Shaping a nanobody against a DUF995 domain-containing protein

The target is a DUF995 domain-containing protein from Paracoccaceae: MKRRYLTMILVLPGHALAEKQLSPGEFEELVSGKTLYFEQNGSPYGAERYRYGRQSTWQYTDGSCVEGQWYAIEDTICFIYENSPFSPQCWIFTNRDGDYFARTVGTQEGAASELIVSREDNEPLDCPGPDLGV

The starting binder is a nanobody of 121 residues: QVQLQESGGGVVGPGGSLRLACAFSGRTSRILVVAWFRQTPGEERDFVAAITLAFGTTSYGDFVEGRFTITRDNAKNTVNLQMNFLKPEDTADYYCAASVVGSSGPEYDYWGQGTQVTVSS

Here is the predicted structure of the unmutated complex.
């Protein structure tokens, strides 16, 4: 029962196919010109507006926004935000059965911290503008 | 999986200049931020400067007061620290450090062995 226990817990017969990690090109194609809305465990987590030139805007659940940029390291997608420029955030984006997910490096598929893209549109974010003068 | 090696330390008179280099090898594509710290015996490390490899954004410790400039050369896998107008207070061991993708521990995952800078009065 020794090896089968480790395998059977992680990979059950008839389980859905393993996730497919997006390449940087696939990620860019997914997000280009769009706003993606993320949920964690069925609750709103935040939204990201993607603009040309790999610029982005993140909106927290309290409605506040921060400007950022993204880039790829191997197949991971890293974001640098103006409010924390020396703490880049790197994510694995995946496709699982036609749905898109994001998780931090080192976490498992389906972990409680995993995000799902719950919807997308082409609308700009409705950001308050005290720091931007808007 | 990333190795850092400092060079360029030495002895210089007050008001002089030195250029330190940090060469990184191994899985260098995973490096996010490179920083310089300095330390004198019996004291904690002081932050000197940091640079992001993706976009070249820089930060400096307050004591730098515009005298040092951190730069990157991604093609050569190096980060440099140009130190001008050196003072005796700048005498220390200088260490480069790097953070990498996937770290959940201390802010910097890898450290070099250090290079000594001595500013003789």
């Amino acid at each position: 029962m020794k090896r089968r226990y480790l395998t059977m817990i992680l990979v059950l017969p008839g389980h859905a196919l393993a996730e497919k990690q997006l390449s940087p090109g696939e990620f860019e194609e997914l997000v280009s010109g769009k706003t993606l809305y993320f949920e964690q465990n069925g609750s709103p987590y935040g939204a990201e507006r993607y603009r040309y030139g790999r610029q982005s805007t993140w909106q927290y659940t309290d409605g506040s926004c921060v400007e950022g940029q993204w880039y790829a390291i191997e197949d991971t997608i890293c974001f640098i935000y103006e409010n924390s420029p020396f703490s880049p955030q790197c994510w694995i984006f995946t496709n699982r059965d036609g749905d898109y997910f994001a998780r931090t490096v080192g976490t498992q598929e389906g972990a409680a911290s995993e995000l799902i893209v719950s919807r997308e549109d082409n609308e700009p974010l409705d950001c308050p503008g005290p720091d931007l003068g808007v | 999986q990333v190795q850092l090696q400092e060079s360029g330390g030495g002895v210089v008179g007050p008001g002089g200049s030195l250029r330190l280099a940090c060469a990184f090898s191994g899985r260098t594509s995973r490096i996010l931020v490179v920083a310089w710290f300095r330390q004198t015996p019996g004291e904690e490390r002081d932050f000197v400067a940091a640079i992001t490899l993706a976009f070249g954004t820089t930060s400096y410790g307050d004591f730098v007061e515009g005298r040092f400039t951190i730069t990157r050369d991604n093609a050569k896998n190096t980060v440099n620290l140009q130190m001008n107008f050196l003072k005796p207070e700048d005498t220390a061991d200088y260490y480069c450090a790097a953070s990498v993708v996937g770290s959940s521990g201390p802010e910097y995952d890898y450290w070099g062995q250090g290079t000594q800078v001595t500013v003789s009065s």

The site is a largely hydrophobic patch of strands and loops. The binder's CDR2 and Val33 gather around target Phe86, while binder Phe55 lies against target Gln69, Tyr71 and Ile80. Binder Leu32 and Val101 both meet target Ile73 and Cys90, and binder Arg27 and Arg30 form salt bridges with target Glu74. Numbering runs sequentially along each chain and follows no antibody scheme. All structures and binding effects here are computed, not measured.

Each round alters the baseline, the best design so far. If R30N/V33M were adopted, would it be worth keeping? No, predicted binding declines sharply. In the baseline's CDR1, Arg30 pairs with target Glu74, and Val33 rests against target Phe86 and Pro88. Asparagine gives up the charge, and the longer methionine may crowd those rings. The variant cannot be placed reliably on the target, however, and neither substitution can be blamed alone.

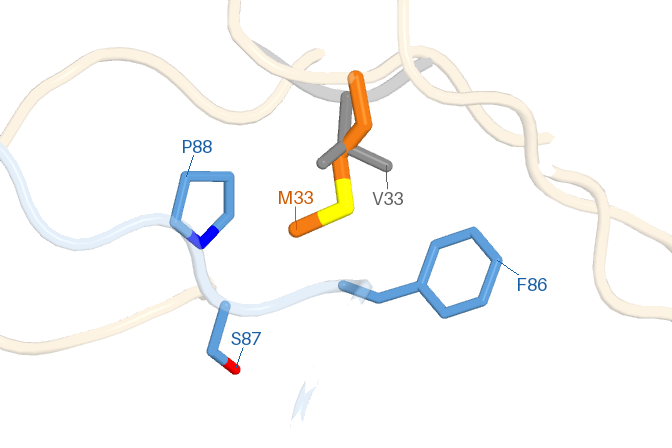
V33M is overlaid on the baseline pose near target Phe86, Ser87 and Pro88, with the old side chain gray, the new one orange and target residues blue. These views use one predicted model apiece and draw its polar contacts as dashes; the text follows the consensus of the predictions, so the two can differ.

Is the V33P variant expected to bind less well than the baseline? Yes, much weaker binding is predicted. Binder Val33 offers a compact, branched surface to target Phe86 and Pro88, whereas proline yields no dependable model of the complex. Proline restricts the backbone and removes an amide hydrogen, so it may distort the end of CDR1.

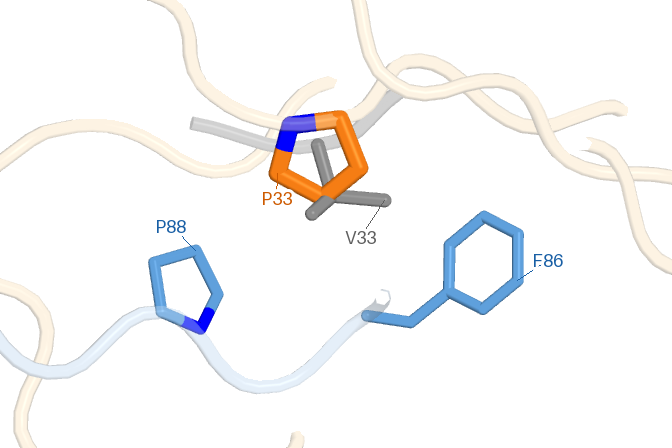
V33P is shown beside target Phe86 and Pro88.

What is the best estimate of whether T57S/V101P strengthens, weakens or preserves binding? It weakens binding greatly, by this prediction. Binder Thr57 in CDR2 touches target Phe86, and binder Val101 in CDR3 nestles among target Ile73, Cys90 and Val105. The variant has no convincing bound arrangement. A lost methyl group, a constrained CDR3 or both could be responsible.

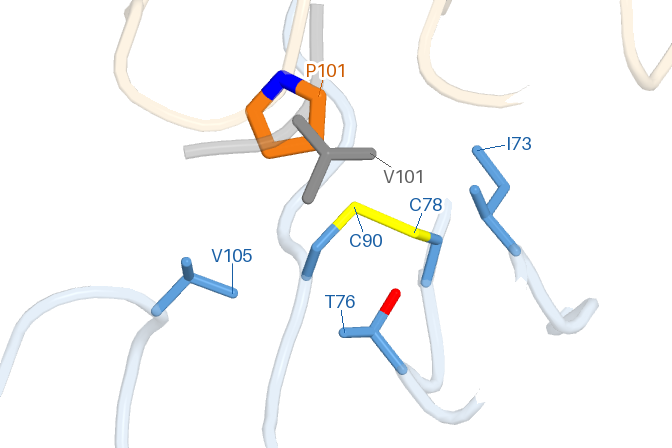
V101P is overlaid on the baseline pose among target Ile73, Thr76, Cys78, Cys90 and Val105.

Would R30H be worth keeping for the sake of binding? Yes, predicted binding improves with it. Binder Arg30 forms a salt bridge with target Glu74, while His30 hydrogen-bonds to that glutamate and also leans on target Ile73. The compact, polar ring plausibly suits a spot where an acid adjoins a hydrophobic side chain. R30H enters the baseline.

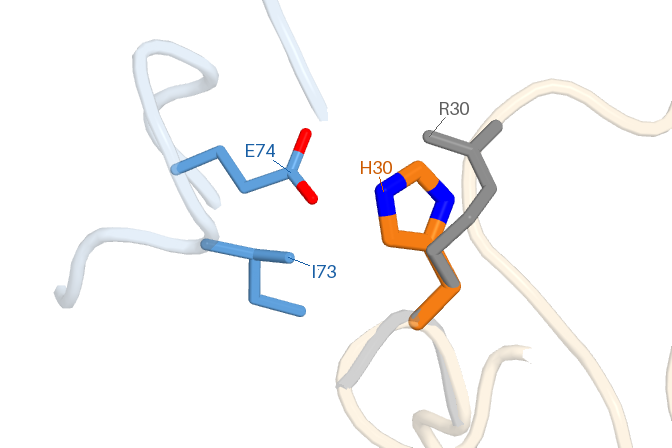
R30H is shown with target Ile73 and Glu74.

Would A50L/V101Y be predicted to bind less well than this baseline? Yes, far weaker binding is expected. Binder Ala50 in CDR2 sits against target Phe86, and binder Val101 against target Ile73, Cys90 and Val105. With both enlarged, no trustworthy placement emerges. Crowding is a reasonable guess, although this pair cannot show which position suffers.

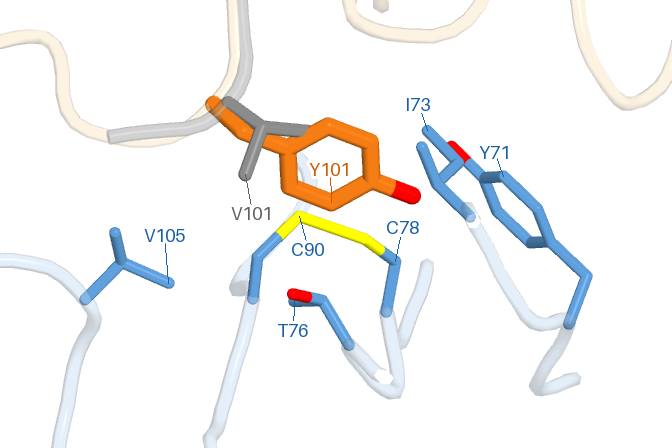
V101Y is overlaid on the baseline pose near target Tyr71, Ile73, Thr76, Cys78, Cys90 and Val105.

Is S59L estimated to strengthen, weaken or preserve binding? It preserves binding, by this prediction. Binder Ser59 in CDR2 contacts target Phe86, and leucine does the same. More hydrocarbon beside the aromatic ring brings no evident benefit and reaches no new partner, so the baseline keeps serine.

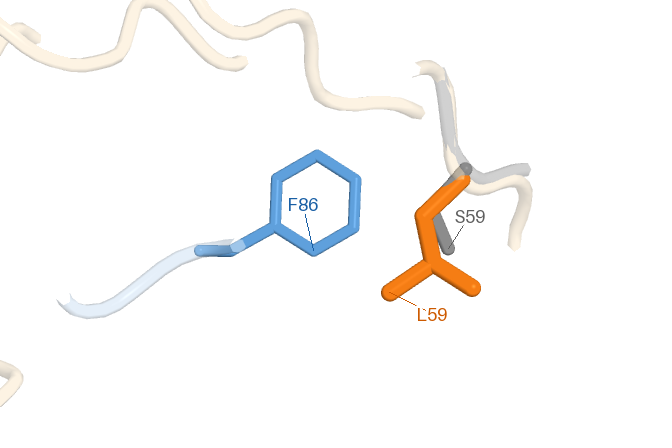
S59L is shown next to target Phe86.

If A50L were adopted alone, would it be worth keeping? No, computed binding falls steeply. The methyl group of binder Ala50 already reaches target Phe86, and with leucine the complex can no longer be modelled with confidence. Both side chains are nonpolar, which points to a shortage of room. A50L could thus account for the A50L/V101Y result, leaving the effect of tyrosine unknown.

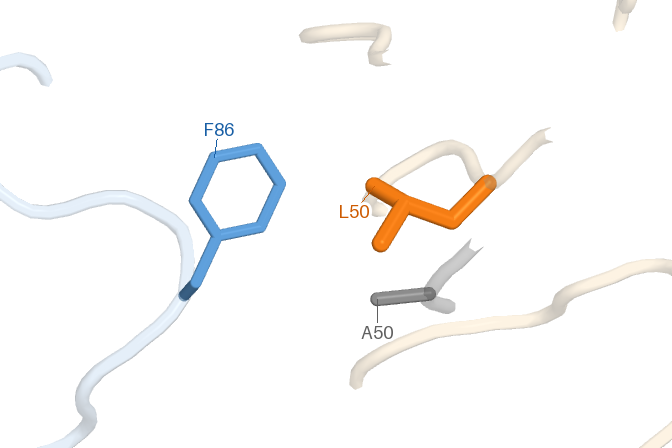
A50L is shown next to target Phe86.

Is weaker binding expected from T52L/G102H than from the baseline? Yes, a large loss is predicted. In the current baseline, Thr52 of CDR2 lies against target Ile80 and Phe86, while Gly102 of CDR3 only grazes target Val105. Both substitutions add bulk, and histidine also removes glycine's backbone freedom. The variant's position on the target is too uncertain for contacts to identify the cause.

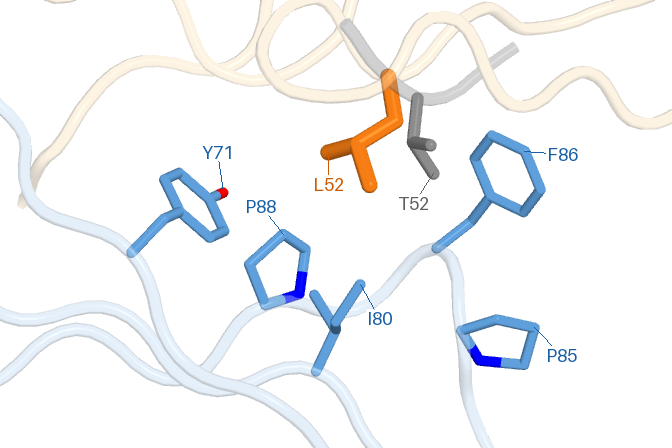
T52L is shown among target Tyr71, Ile80, Pro85, Phe86 and Pro88.

On a best estimate, does T52E/T57I strengthen, weaken or preserve binding? It strengthens binding, according to the prediction. Binder Glu52 retains threonine's contacts with target Ile80 and Phe86, presumably through its methylene groups. Binder Ile57 keeps the contact with target Phe86 and adds target Pro85, so replacing a hydroxyl with hydrocarbon may cover this nonpolar loop better. The credit belongs to the pair, and both join the baseline.

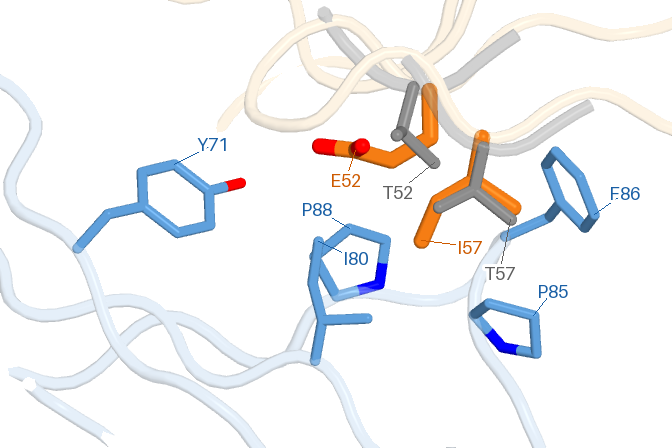
T52E/T57I is shown with target Tyr71, Ile80, Pro85, Phe86 and Pro88.

Would E52Q/F55Y be worth adopting for binding purposes? No, predicted binding declines with it. Binder Gln52 touches target Ile80 and Phe86 just as glutamate does. Binder Tyr55 keeps phenylalanine's contacts with target Gln69, Tyr71 and Ile80, and adds a hydrogen bond to the backbone of target Trp70. These contacts do not explain the decline. Losing the charge or stripping water from the new hydroxyl might cost more than the bond repays.

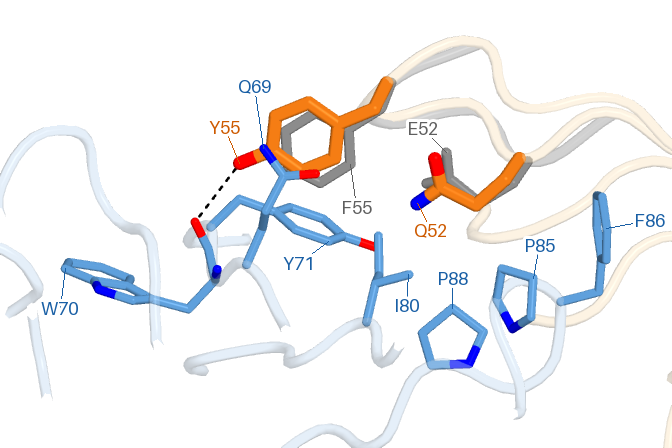
E52Q/F55Y is shown with target Gln69, Trp70, Tyr71, Ile80, Pro85, Phe86 and Pro88.

Should the A50D/T58N variant be expected to bind less well than the baseline? Yes, weaker binding is expected. Binder Asp50 still meets target Phe86, but it brings a carboxylate where alanine offers a methyl group, probably a poor match for the ring. Binder position 58 hardly reaches that ring as either threonine or asparagine. Binder Glu52 also loses its contact with target Phe86, suggesting that the disturbance spreads to neighbours.

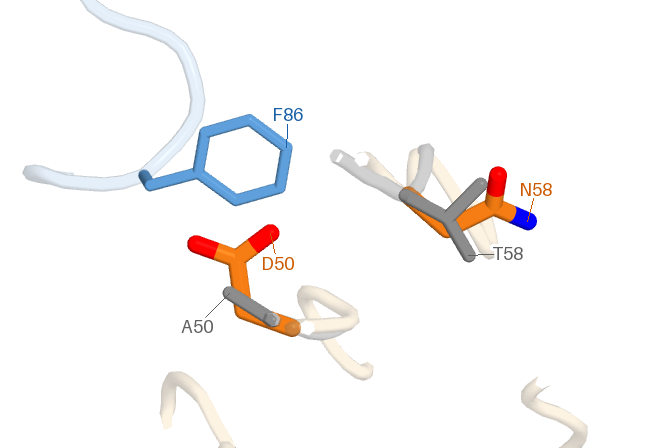
A50D/T58N is shown beside target Phe86.

Is S59G predicted to strengthen, weaken or preserve binding? It strengthens binding, by the computed estimate. Binder Ser59 rests against target Phe86, whereas glycine scarcely brushes it, so the contacts alone do not account for the gain. Removing the side chain may let the ring settle among its other partners, or let the binder's backbone relax. S59G is carried forward.

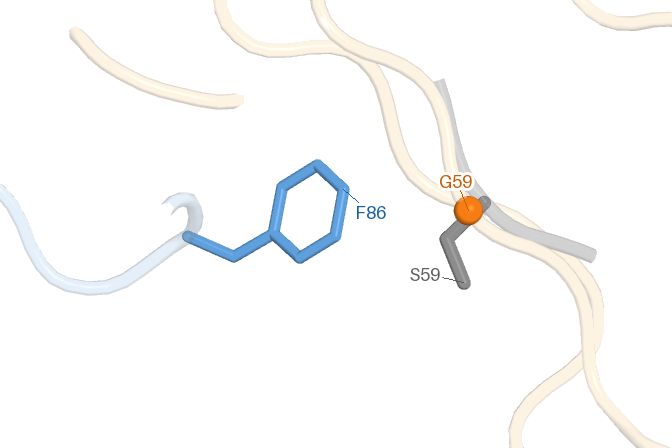
S59G is shown beside target Phe86.

If G59L were now adopted, would it be worth keeping? No, modelled binding declines. Leucine restores the contact with target Phe86 that binder Gly59 has all but given up. The result agrees with the earlier rounds, in which leucine matches serine and glycine surpasses serine. Space or flexibility seems to matter more here than another contact.

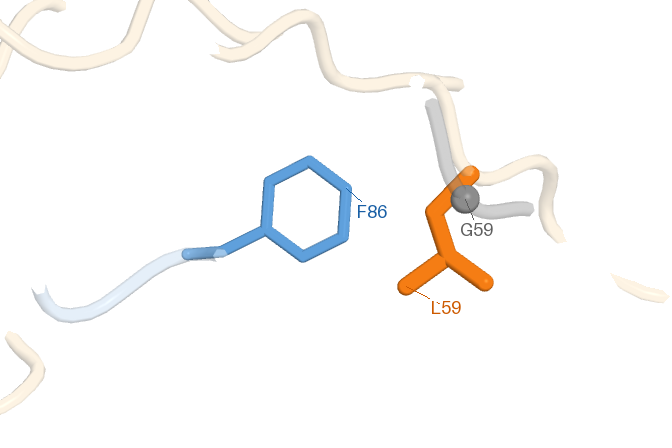
G59L is shown with target Phe86.

Would the variant with A50D alone be expected to bind less well than the baseline? Yes, far weaker binding is predicted. Binder Ala50 fits against target Phe86, but with aspartate no reliable complex is found. The loss exceeds that of A50D/T58N, though the two variants differ at both binder positions 58 and 59, so the reason remains open. Together with A50L, this suggests that the position needs to be small and is best left nonpolar.

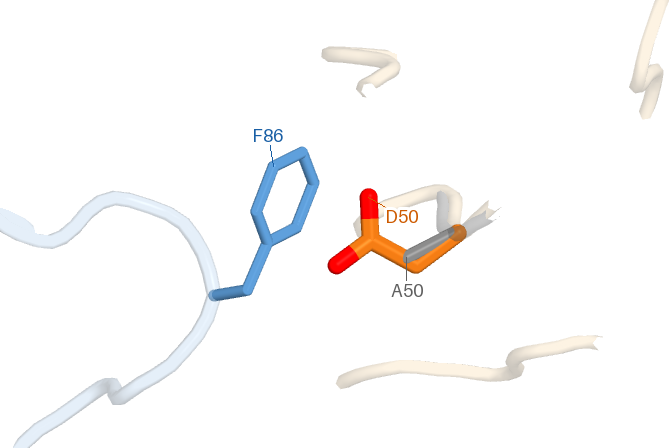
A50D is overlaid on the baseline pose beside target Phe86.

Is F55L/V101N likely to strengthen, weaken or preserve binding? It weakens binding, by the computed estimate. Binder Leu55 still reaches target Gln69 and Ile80 but loses phenylalanine's contact with target Tyr71, which now hydrogen-bonds to binder Glu52. Binder Asn101 stays against target Cys90 and Val105 and gains a hydrogen bond to target Thr76, but lets go of target Ile73. In CDR1, Arg27 loses its salt bridge to target Glu74, and His30 its contact with target Ile73. The new hydrogen bonds apparently fail to offset these losses, though neither substitution is tested alone.

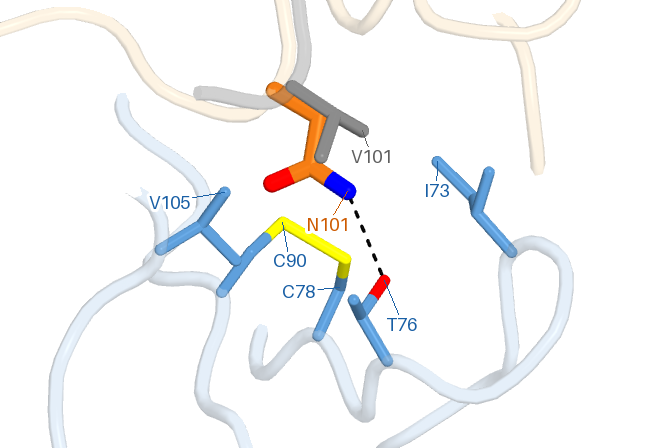
V101N is shown among target Ile73, Thr76, Cys78, Cys90 and Val105.

Would R27K/S29R be worth keeping if adopted? Not especially; predicted binding barely changes. Binder Lys27 gives up arginine's salt bridge with target Glu74 and finds no lasting partner. Binder position 29, which as serine only skims target Ile73, takes over that bridge as arginine, while binder His30 slips off target Ile73. One charge pair seems simply to replace another, and the baseline stands.

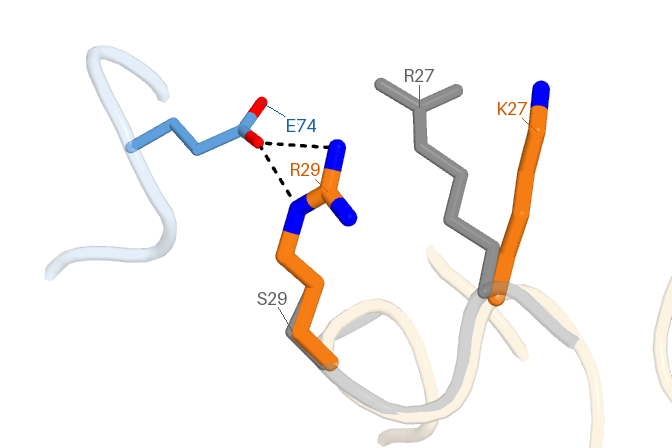
R27K/S29R is shown with target Glu74.

The best design overall carries R30H/T52E/T57I/S59G. Its interface is modelled with confidence, and it is predicted to bind far better than the starting nanobody.

Its sequence is: QVQLQESGGGVVGPGGSLRLACAFSGRTSHILVVAWFRQTPGEERDFVAAIELAFGITGYGDFVEGRFTITRDNAKNTVNLQMNFLKPEDTADYYCAASVVGSSGPEYDYWGQGTQVTVSS

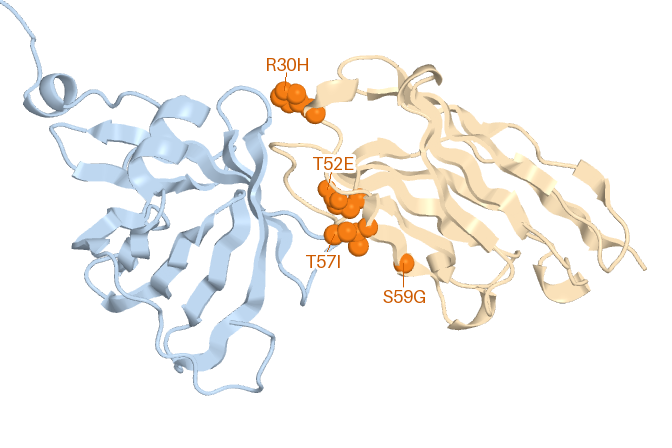
The whole final complex is shown with the target pale blue, the binder pale orange and the side chains that differ from the start as orange spheres.

The predictions favor a binder that surrounds target Phe86 closely without crowding it. On the binder, that means compact Val33, small nonpolar Ala50 and no side chain at position 59, together with the pair Glu52 and Ile57, which also reach target Ile80 and Pro85 respectively. Along the target's strands, they favor keeping aromatic binder Phe55 against target Tyr71, and hydrophobic binder Val101 against target Ile73 and Cys90, although these two positions are varied only alongside others. Binder Leu32 and Ala54 add nonpolar contacts whose importance is untested. At target Glu74, the favored arrangement is a salt bridge from a CDR1 arginine and a hydrogen bond from binder His30, whose ring also covers target Ile73.

The predictions argue against proline at binder position 33, bulk or negative charge at position 50, and filling position 59 merely to gain a contact. They also caution against trading nonpolar packing for hydrogen bonds, since on this surface a variant can gain such a bond and still be expected to bind less well.